# Side-chain substitutions in a nanobody against a nuclease-related domain

The site on this nuclease-related domain-containing protein from Bacillaceae mixes aromatic and aliphatic side chains with lysine, arginine and asparagine. A binder has to shield the hydrophobic groups from water while leaving the polar ones solvated or paired. All structures and binding outcomes here come from computational prediction, not from measurement.

Target sequence: MIVKERKVPLSILKLRALAHRLPQSHPKIPSIMNELKKREAGFKGESAIDFPLSFLEPKNYFIFHDLRLQDQSRFFQMDTLLVSKKFALIIEVKNIAGSIYFDPHFNQLIRKKEGKETAFPDPIIQVSRQESQLKNWFLKNGFSALPILSLVVISNPQTIIHTSPENRKLHYKVIHRDMLPSNINRIEQSIKNPNIL

Starting nanobody: EVQLAESGGGLVEPGGSLRLSCAASGRISRGTLFGWGRQAPGKQRELVATILSEDFQFYVDSVKGRFTISRDNAKNTVYLQMNSLKPEDTAVYYCNAIRFDPDSPPSQSWGQGTQVTVSS

A model of the two together, with the target as the first chain:
């Protein structure tokens, strides 16, 4: 069951409204349409897991999109949180094109696209921090027995994923979108039910 | 905002039973989490049971098998059935609701509390 639905970002709604109010000949229309296209592609990328998740049995899974929680004085947000009787799963979705390299030494995500390299914060560090913050929130709210896991999902099927030879277990943490159902099933089967009397 | 009103606390002997009720009103969604917390003298408040749906409940180990949380959606009422009560269950019991909002962190509401005393 989807408990908290994904919302269209306010920035997209504002850009859509601006594009509708201005004449097509307005000098700013090209830049508005380009920014709107980029932001809609990002939102579509995050929504790309909705189809794989639709195969889950609704009574066995609770799904929260864009869930923002407070850990003491700090807020944290999860793209998707999946809750079952056996586990909680944090799903971080990255819509990133090209060839990407997870660098375990400097904790960076390095993208190569059209001959250009760009560094991004490592989403594995992000979800690890979110696991700790969610654990604290669970202890406060009566979910203390529920194990917390995380996955990083690459939503673009054309993206090539690399890492160093010593980091070969990365494929249990970083997956392509189409592997999401099989990985949820793997997690389900690997976990003892915490509510067994 | 969710408004909560507890009832059913009292004095009971060890091994006895009590049923707490919580009438919920206000802005309740289908995904609202309800729960019961307790605060014993000199201790921090702890959640002891949480319910998301009639098939989806969580308990802390100290109350598993003795306490049962339930929900009547028609009455917007949450219950805590407490059986096999022990002196260490003595506390003020609070009803809790967590409502999920699209644009903000979840809002958490607590009731005024009801005293449960287990004494020989």

Numbering is sequential along each chain, not by an antibody scheme. Each step modifies the best design so far and is compared with it.

## Step 1: S53N/F100Y

When S53N/F100Y is introduced, the predicted complex is much weaker, and the pair is dropped. Beforehand, binder S53 in CDR2 only grazes target F62, while F100 in CDR3 rests against target F64 and L67. The variant cannot be placed reliably. Burying a tyrosine hydroxyl among nonpolar groups may be costly, but the effect of N53 cannot be separated.

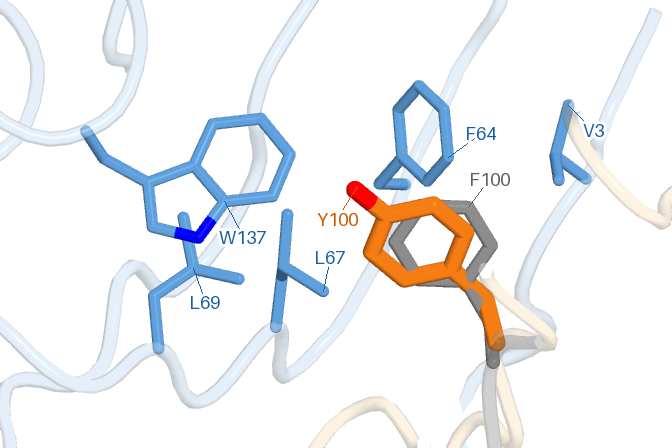
F100Y overlaid on the earlier pose near target F64 and L67, with the old side chain gray, the new one orange and target residues blue. In every panel, a dashed line is a polar contact in that particular model; only those that persist from model to model count as bonds in the text.

## Step 2: F56I

Following F56I, the modelled complex is more stable, and the substitution is carried forward. In CDR2, isoleucine keeps the phenylalanine's contacts with target F62, S84 and K85 but gives up V83. Binder S53 now meets target F62 and binder F58 meets target K85, although the backbone hydrogen bond from binder D55 to K85 disappears. The smaller, branched side chain may let its neighbors settle closer.

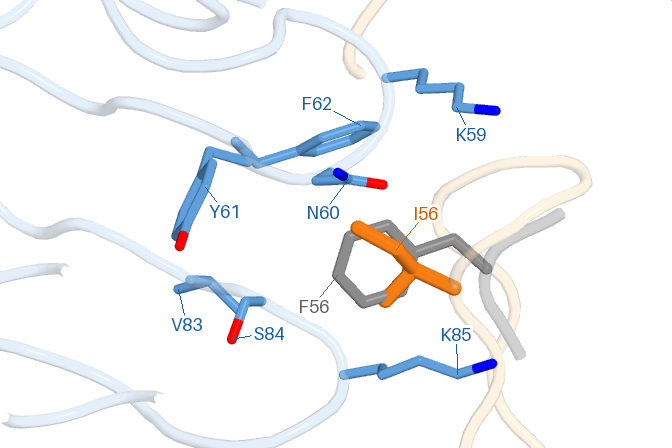
F56I beside target F62, V83, S84 and K85.

## Step 3: F100M

In this binder, F100M sharply reduces predicted binding and is not kept. The phenylalanine ring lies against target F64 and L67, whereas methionine yields no dependable binding geometry. Both are hydrophobic, so this patch probably also requires the ring's flat, rigid shape.

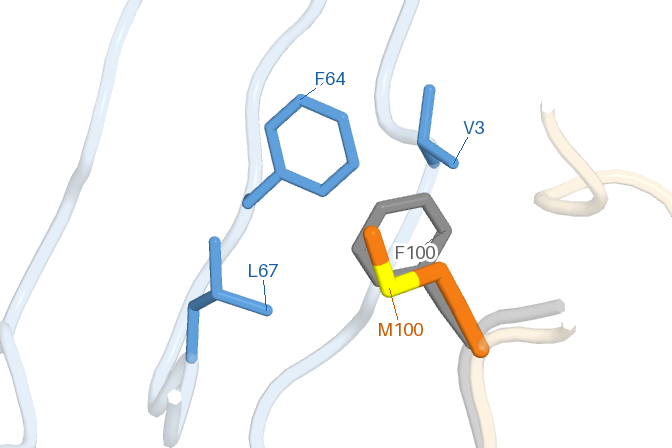
F100M with target V3, F64 and L67.

## Step 4: P106G

With P106G, the computed complex is weaker, so proline stays. This CDR3 proline sits against target L69, which glycine hardly reaches. Binder F100 gains target L69 and W137, but the P102 backbone hydrogen bond to target K4, the D103 salt bridge to target K7 and the F58 contact with target K85 are lost. Proline likely both supplies nonpolar surface and restrains the loop.

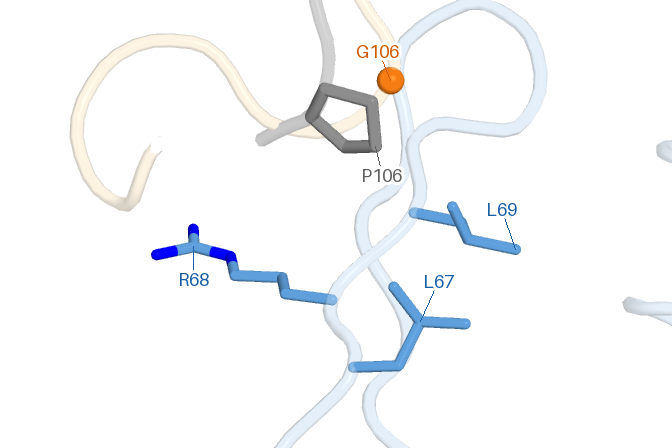
P106G next to target L67, R68 and L69.

## Step 5: L52Y/F100Y

Following L52Y/F100Y, the predicted complex is far less stable, and both are discarded. Binder L52 in CDR2 contacts target F62 and F143, and F100 contacts target F64 and L67. The variant's placement is uncertain. Each tyrosine brings a hydroxyl to a hydrophobic patch, and the recurrence of F100Y from step 1 makes it suspect without isolating it.

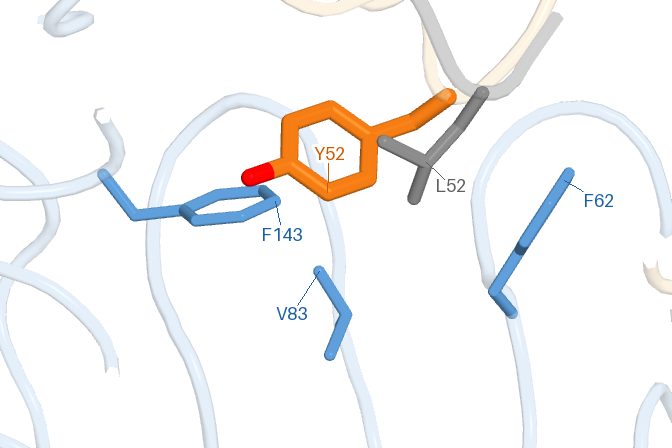
L52Y overlaid on the earlier pose with target F62, V83 and F143.

## Step 6: T50Y/Y59F

T50Y/Y59F greatly reduces expected binding and is set aside. In CDR2, binder T50 lies against target F143, while Y59 has no persistent partner. No trustworthy complex emerges. Crowding by the much larger tyrosine at position 50 is plausible, although neither change is tested alone.

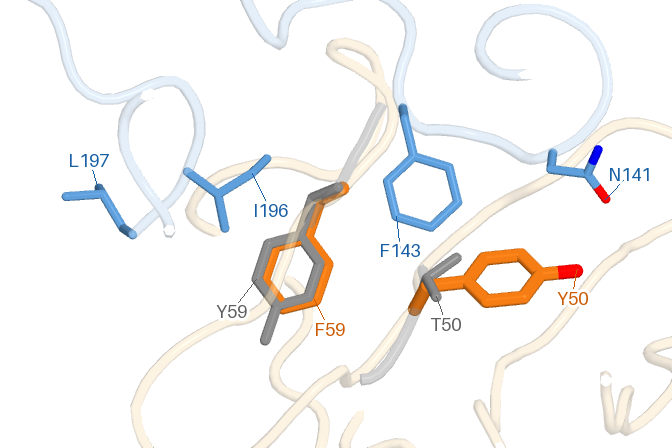
T50Y/Y59F overlaid on the earlier pose with target N141, F143, I196 and L197.

## Step 7: Y59R/I98R/D103S

When Y59R/I98R/D103S is introduced, the modelled complex is much weaker, and none of the three is retained. Binder Y59 has no regular contact, I98 in CDR3 lightly meets target W137 and N141, and D103 forms a salt bridge with target K7. The variant has no well-defined pose. Adding two arginines and removing an aspartate may be unfavorable at a site already rich in lysine.

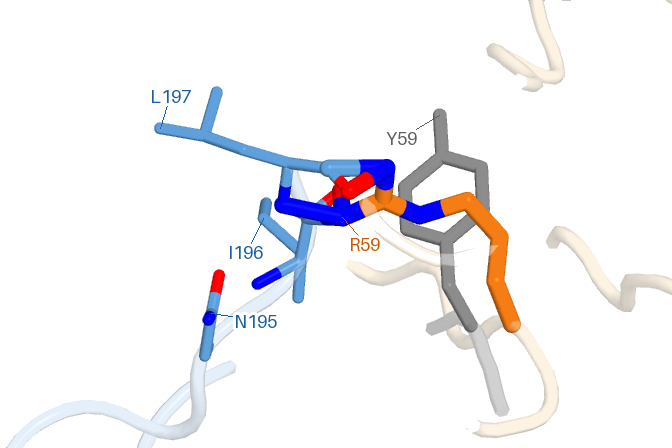
Y59R near target N195, I196 and L197.

## Step 8: D55A

Following D55A, the predicted complex is about equally stable, and the best design so far is unchanged. Aspartate and alanine at this CDR2 position both just brush target K59 and K85. Binder F100 adds a contact with target V3, and D103 one with K7. The carboxylate at 55 appears to contribute little despite the nearby lysines.

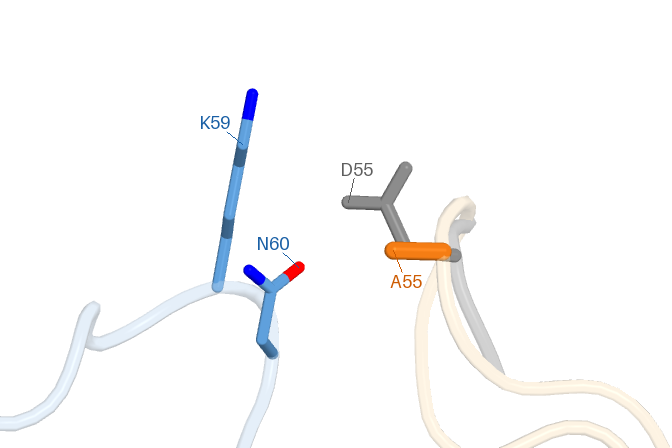
D55A beside target K59 and N60.

## Step 9: S29T/D101E/S104G

In this binder, S29T/D101E/S104G boosts predicted binding, and all three are carried forward. Position 29 in CDR1 remains without a steady contact. In CDR3, E101 skims target K4 as the aspartate did, G104 newly grazes target R68, and F100 gains target V3. A small adjustment of the loop may help, but these contacts do not identify the responsible substitution.

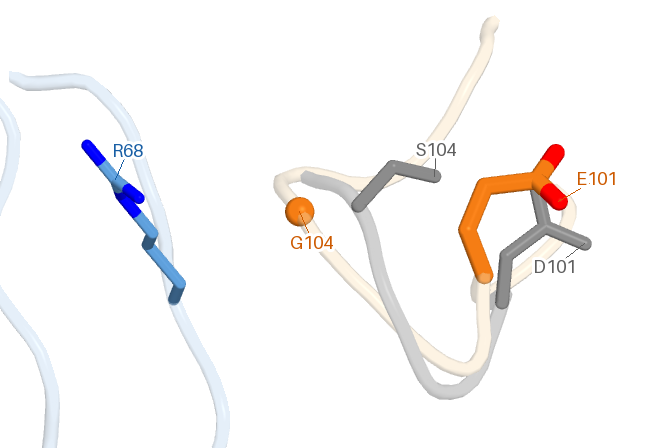
D101E and S104G with target R68.

## Step 10: L52F/I56N/P102Y

With L52F/I56N/P102Y, the computed complex is far weaker, and the set is dropped. Binder F52 keeps target F62 but trades F143 for F64. N56 retains target F62 while losing N60, S84 and K85, and binder S53 leaves F62. In CDR3, Y102 keeps the proline's contact with target K7 and adds a hydrogen bond to the V8 backbone. That bond apparently cannot offset the poorer CDR2 packing.

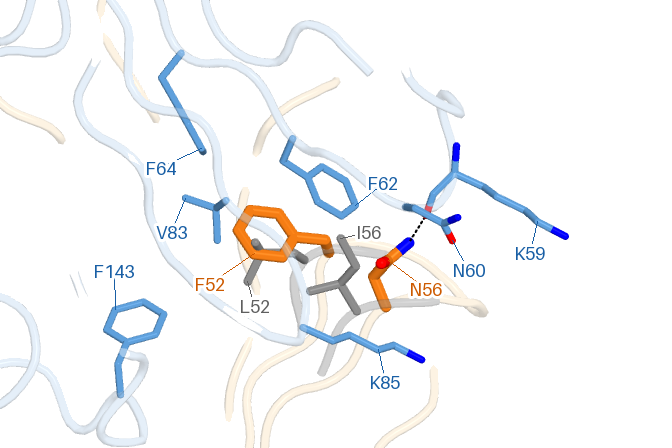
I56N and L52F among target N60, F62, F64, K85 and F143.

## Step 11: R30K/S53T

Following R30K/S53T, the modelled complex is less stable, so neither is kept. Binder R30 in CDR1 lies against target M1, which lysine only grazes. T53 contacts target F62 as serine did, but binder I56 loses target S84. Either the loss of arginine's broad guanidinium group or displacement by threonine's extra methyl could be responsible.

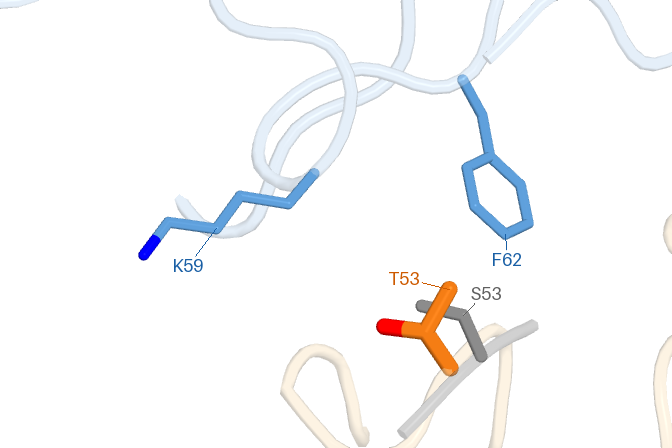
S53T beside target K59 and F62.

## Step 12: D103Q

D103Q does not appreciably alter predicted binding and is not adopted at this step. In the best design so far, binder D103 no longer has a steady partner, and glutamine makes only marginal contact with target K7. The negative charge seems dispensable in this background.

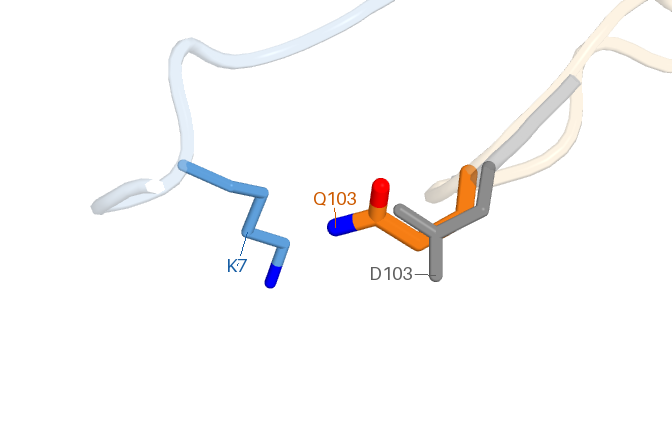
D103Q near target K7.

## Step 13: L33Q/I56T/F58L

When L33Q/I56T/F58L is introduced, the predicted complex is much weaker, and the set is discarded. Binder L33 in CDR1 contacts target F143, I56 contacts target N60, F62, S84 and K85, and F58 in CDR2 spans target K85, F143 and L146. The variant cannot be positioned with confidence. Two polar replacements and a lost ring probably strip too much hydrophobic cover from this region.

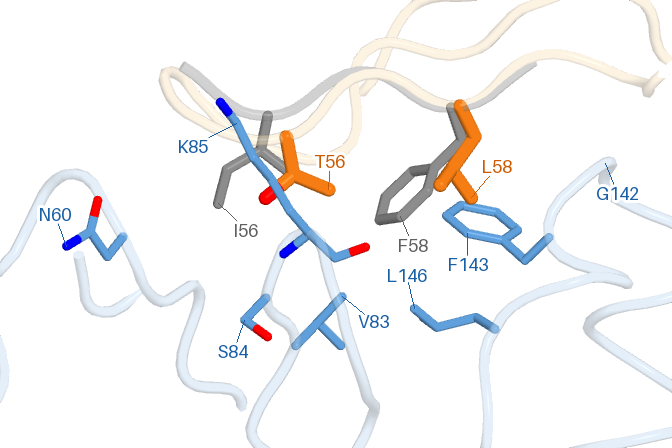
F58L and I56T overlaid on the earlier pose with target S84, K85, F143 and L146.

## Step 14: R99I

Following R99I, the computed complex is about as stable as before, and arginine stays. Neither side chain at this CDR3 position engages the target consistently, which likely explains why exchanging charge for hydrophobicity matters so little.

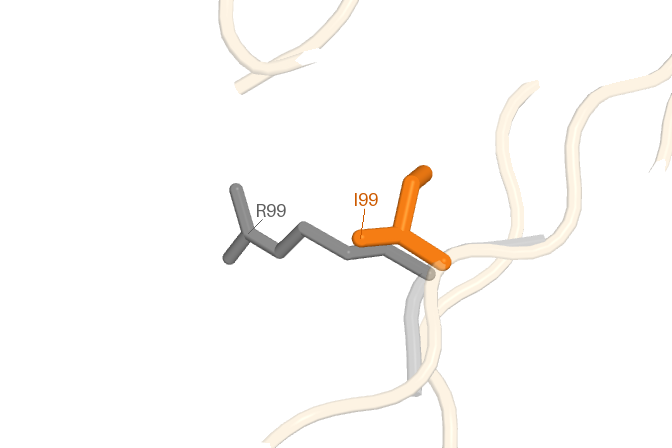
R99I, with no target residue close enough to be drawn.

## Step 15: L33I/D103Q

In this binder, L33I/D103Q boosts predicted binding, and both are carried forward. Binder I33 preserves the contact with target F143, and Q103 again grazes target K7. Because D103Q alone is neutral in step 12, the gain probably comes from L33I, by itself or in combination. Isoleucine's branching may fit F143 better, but the contacts do not explain the improvement: binder T50 loses its hydrogen bond to the target N141 backbone, and I56 loses target F62.

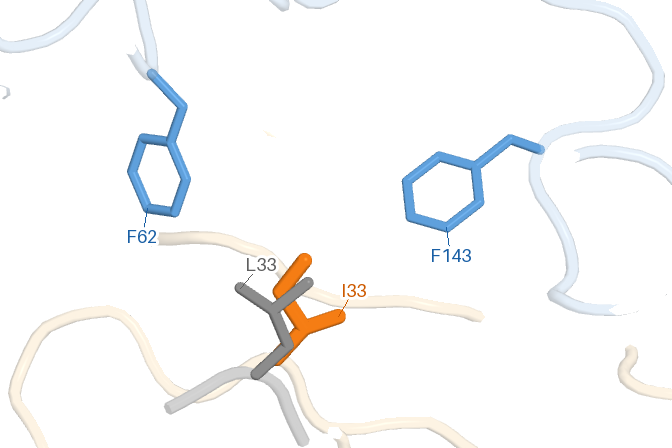
L33I with target F62 and F143.

## Step 16: L52F/F58W/P102L

With L52F/F58W/P102L, the modelled complex is weaker, and the set is not retained. Binder F52 keeps target F62 and V83 but again loses F143. W58 keeps target F143 and L146, exchanges K85 for V83 and F138, and hydrogen-bonds to the S84 backbone. L102 preserves the backbone bond to target K4.

Elsewhere, binder Q57 gains a backbone bond to target N195 and framework L47 shifts from target N141 to F143, while S53 loses target F62 and F100 loses target V3. The larger side chains may displace useful packing, though none is isolated.

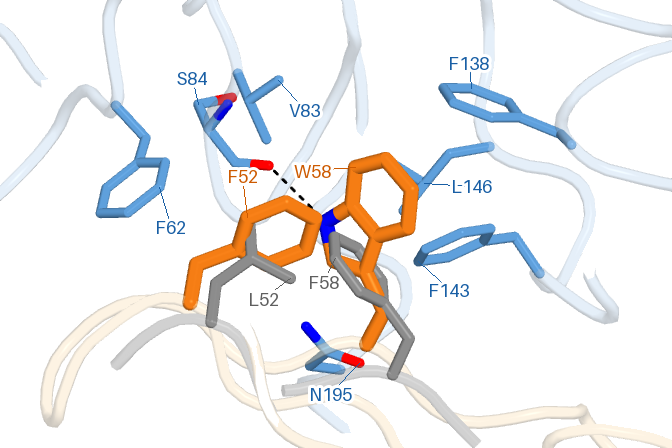
F58W and L52F among target F62, V83, S84, F138, F143 and L146.

## Final design

The best design overall is that of step 15, carrying S29T/L33I/F56I/D101E/D103Q/S104G. It is predicted to bind far better than the starting nanobody, with a confidently modelled interface.

Final nanobody: EVQLAESGGGLVEPGGSLRLSCAASGRITRGTIFGWGRQAPGKQRELVATILSEDIQFYVDSVKGRFTISRDNAKNTVYLQMNSLKPEDTAVYYCNAIRFEPQGPPSQSWGQGTQVTVSS

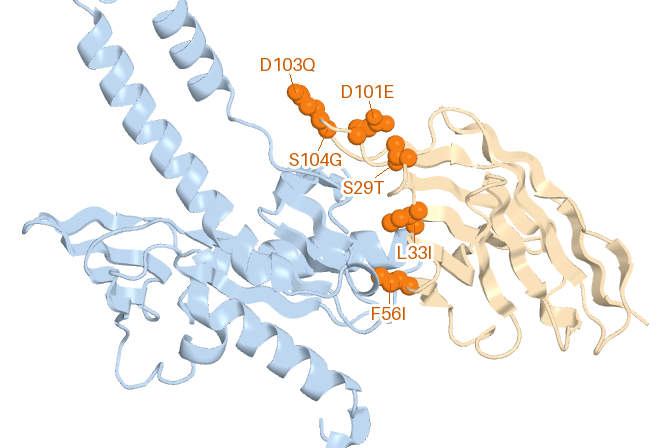
The final complex, with the target pale blue, the binder pale orange and the substituted side chains as orange spheres.

## What the target wants from a binder

The predictions favor closely fitted hydrophobic side chains over two patches. Around target F62, V83, F143 and L146, they favor binder I33, L52 and F58 with small residues at 50 and 53, and isoleucine over phenylalanine at 56, beside target S84 and K85. At target V3, F64 and L67, they favor the ring of binder F100, with P106 covering target L69. Binder R30 on target M1, L47 and I98 near target N141, and the P102 backbone bond to target K4 support these patches.

Charge at binder positions 55, 99 and 103 appears to matter little. The predictions disfavor methionine at 100 and glycine at 106. On the less direct evidence of combined substitutions, they also disfavor tyrosine at 100, aromatic residues at 50 or 52, polar residues at 33 or 56, and added arginines at 59 and 98.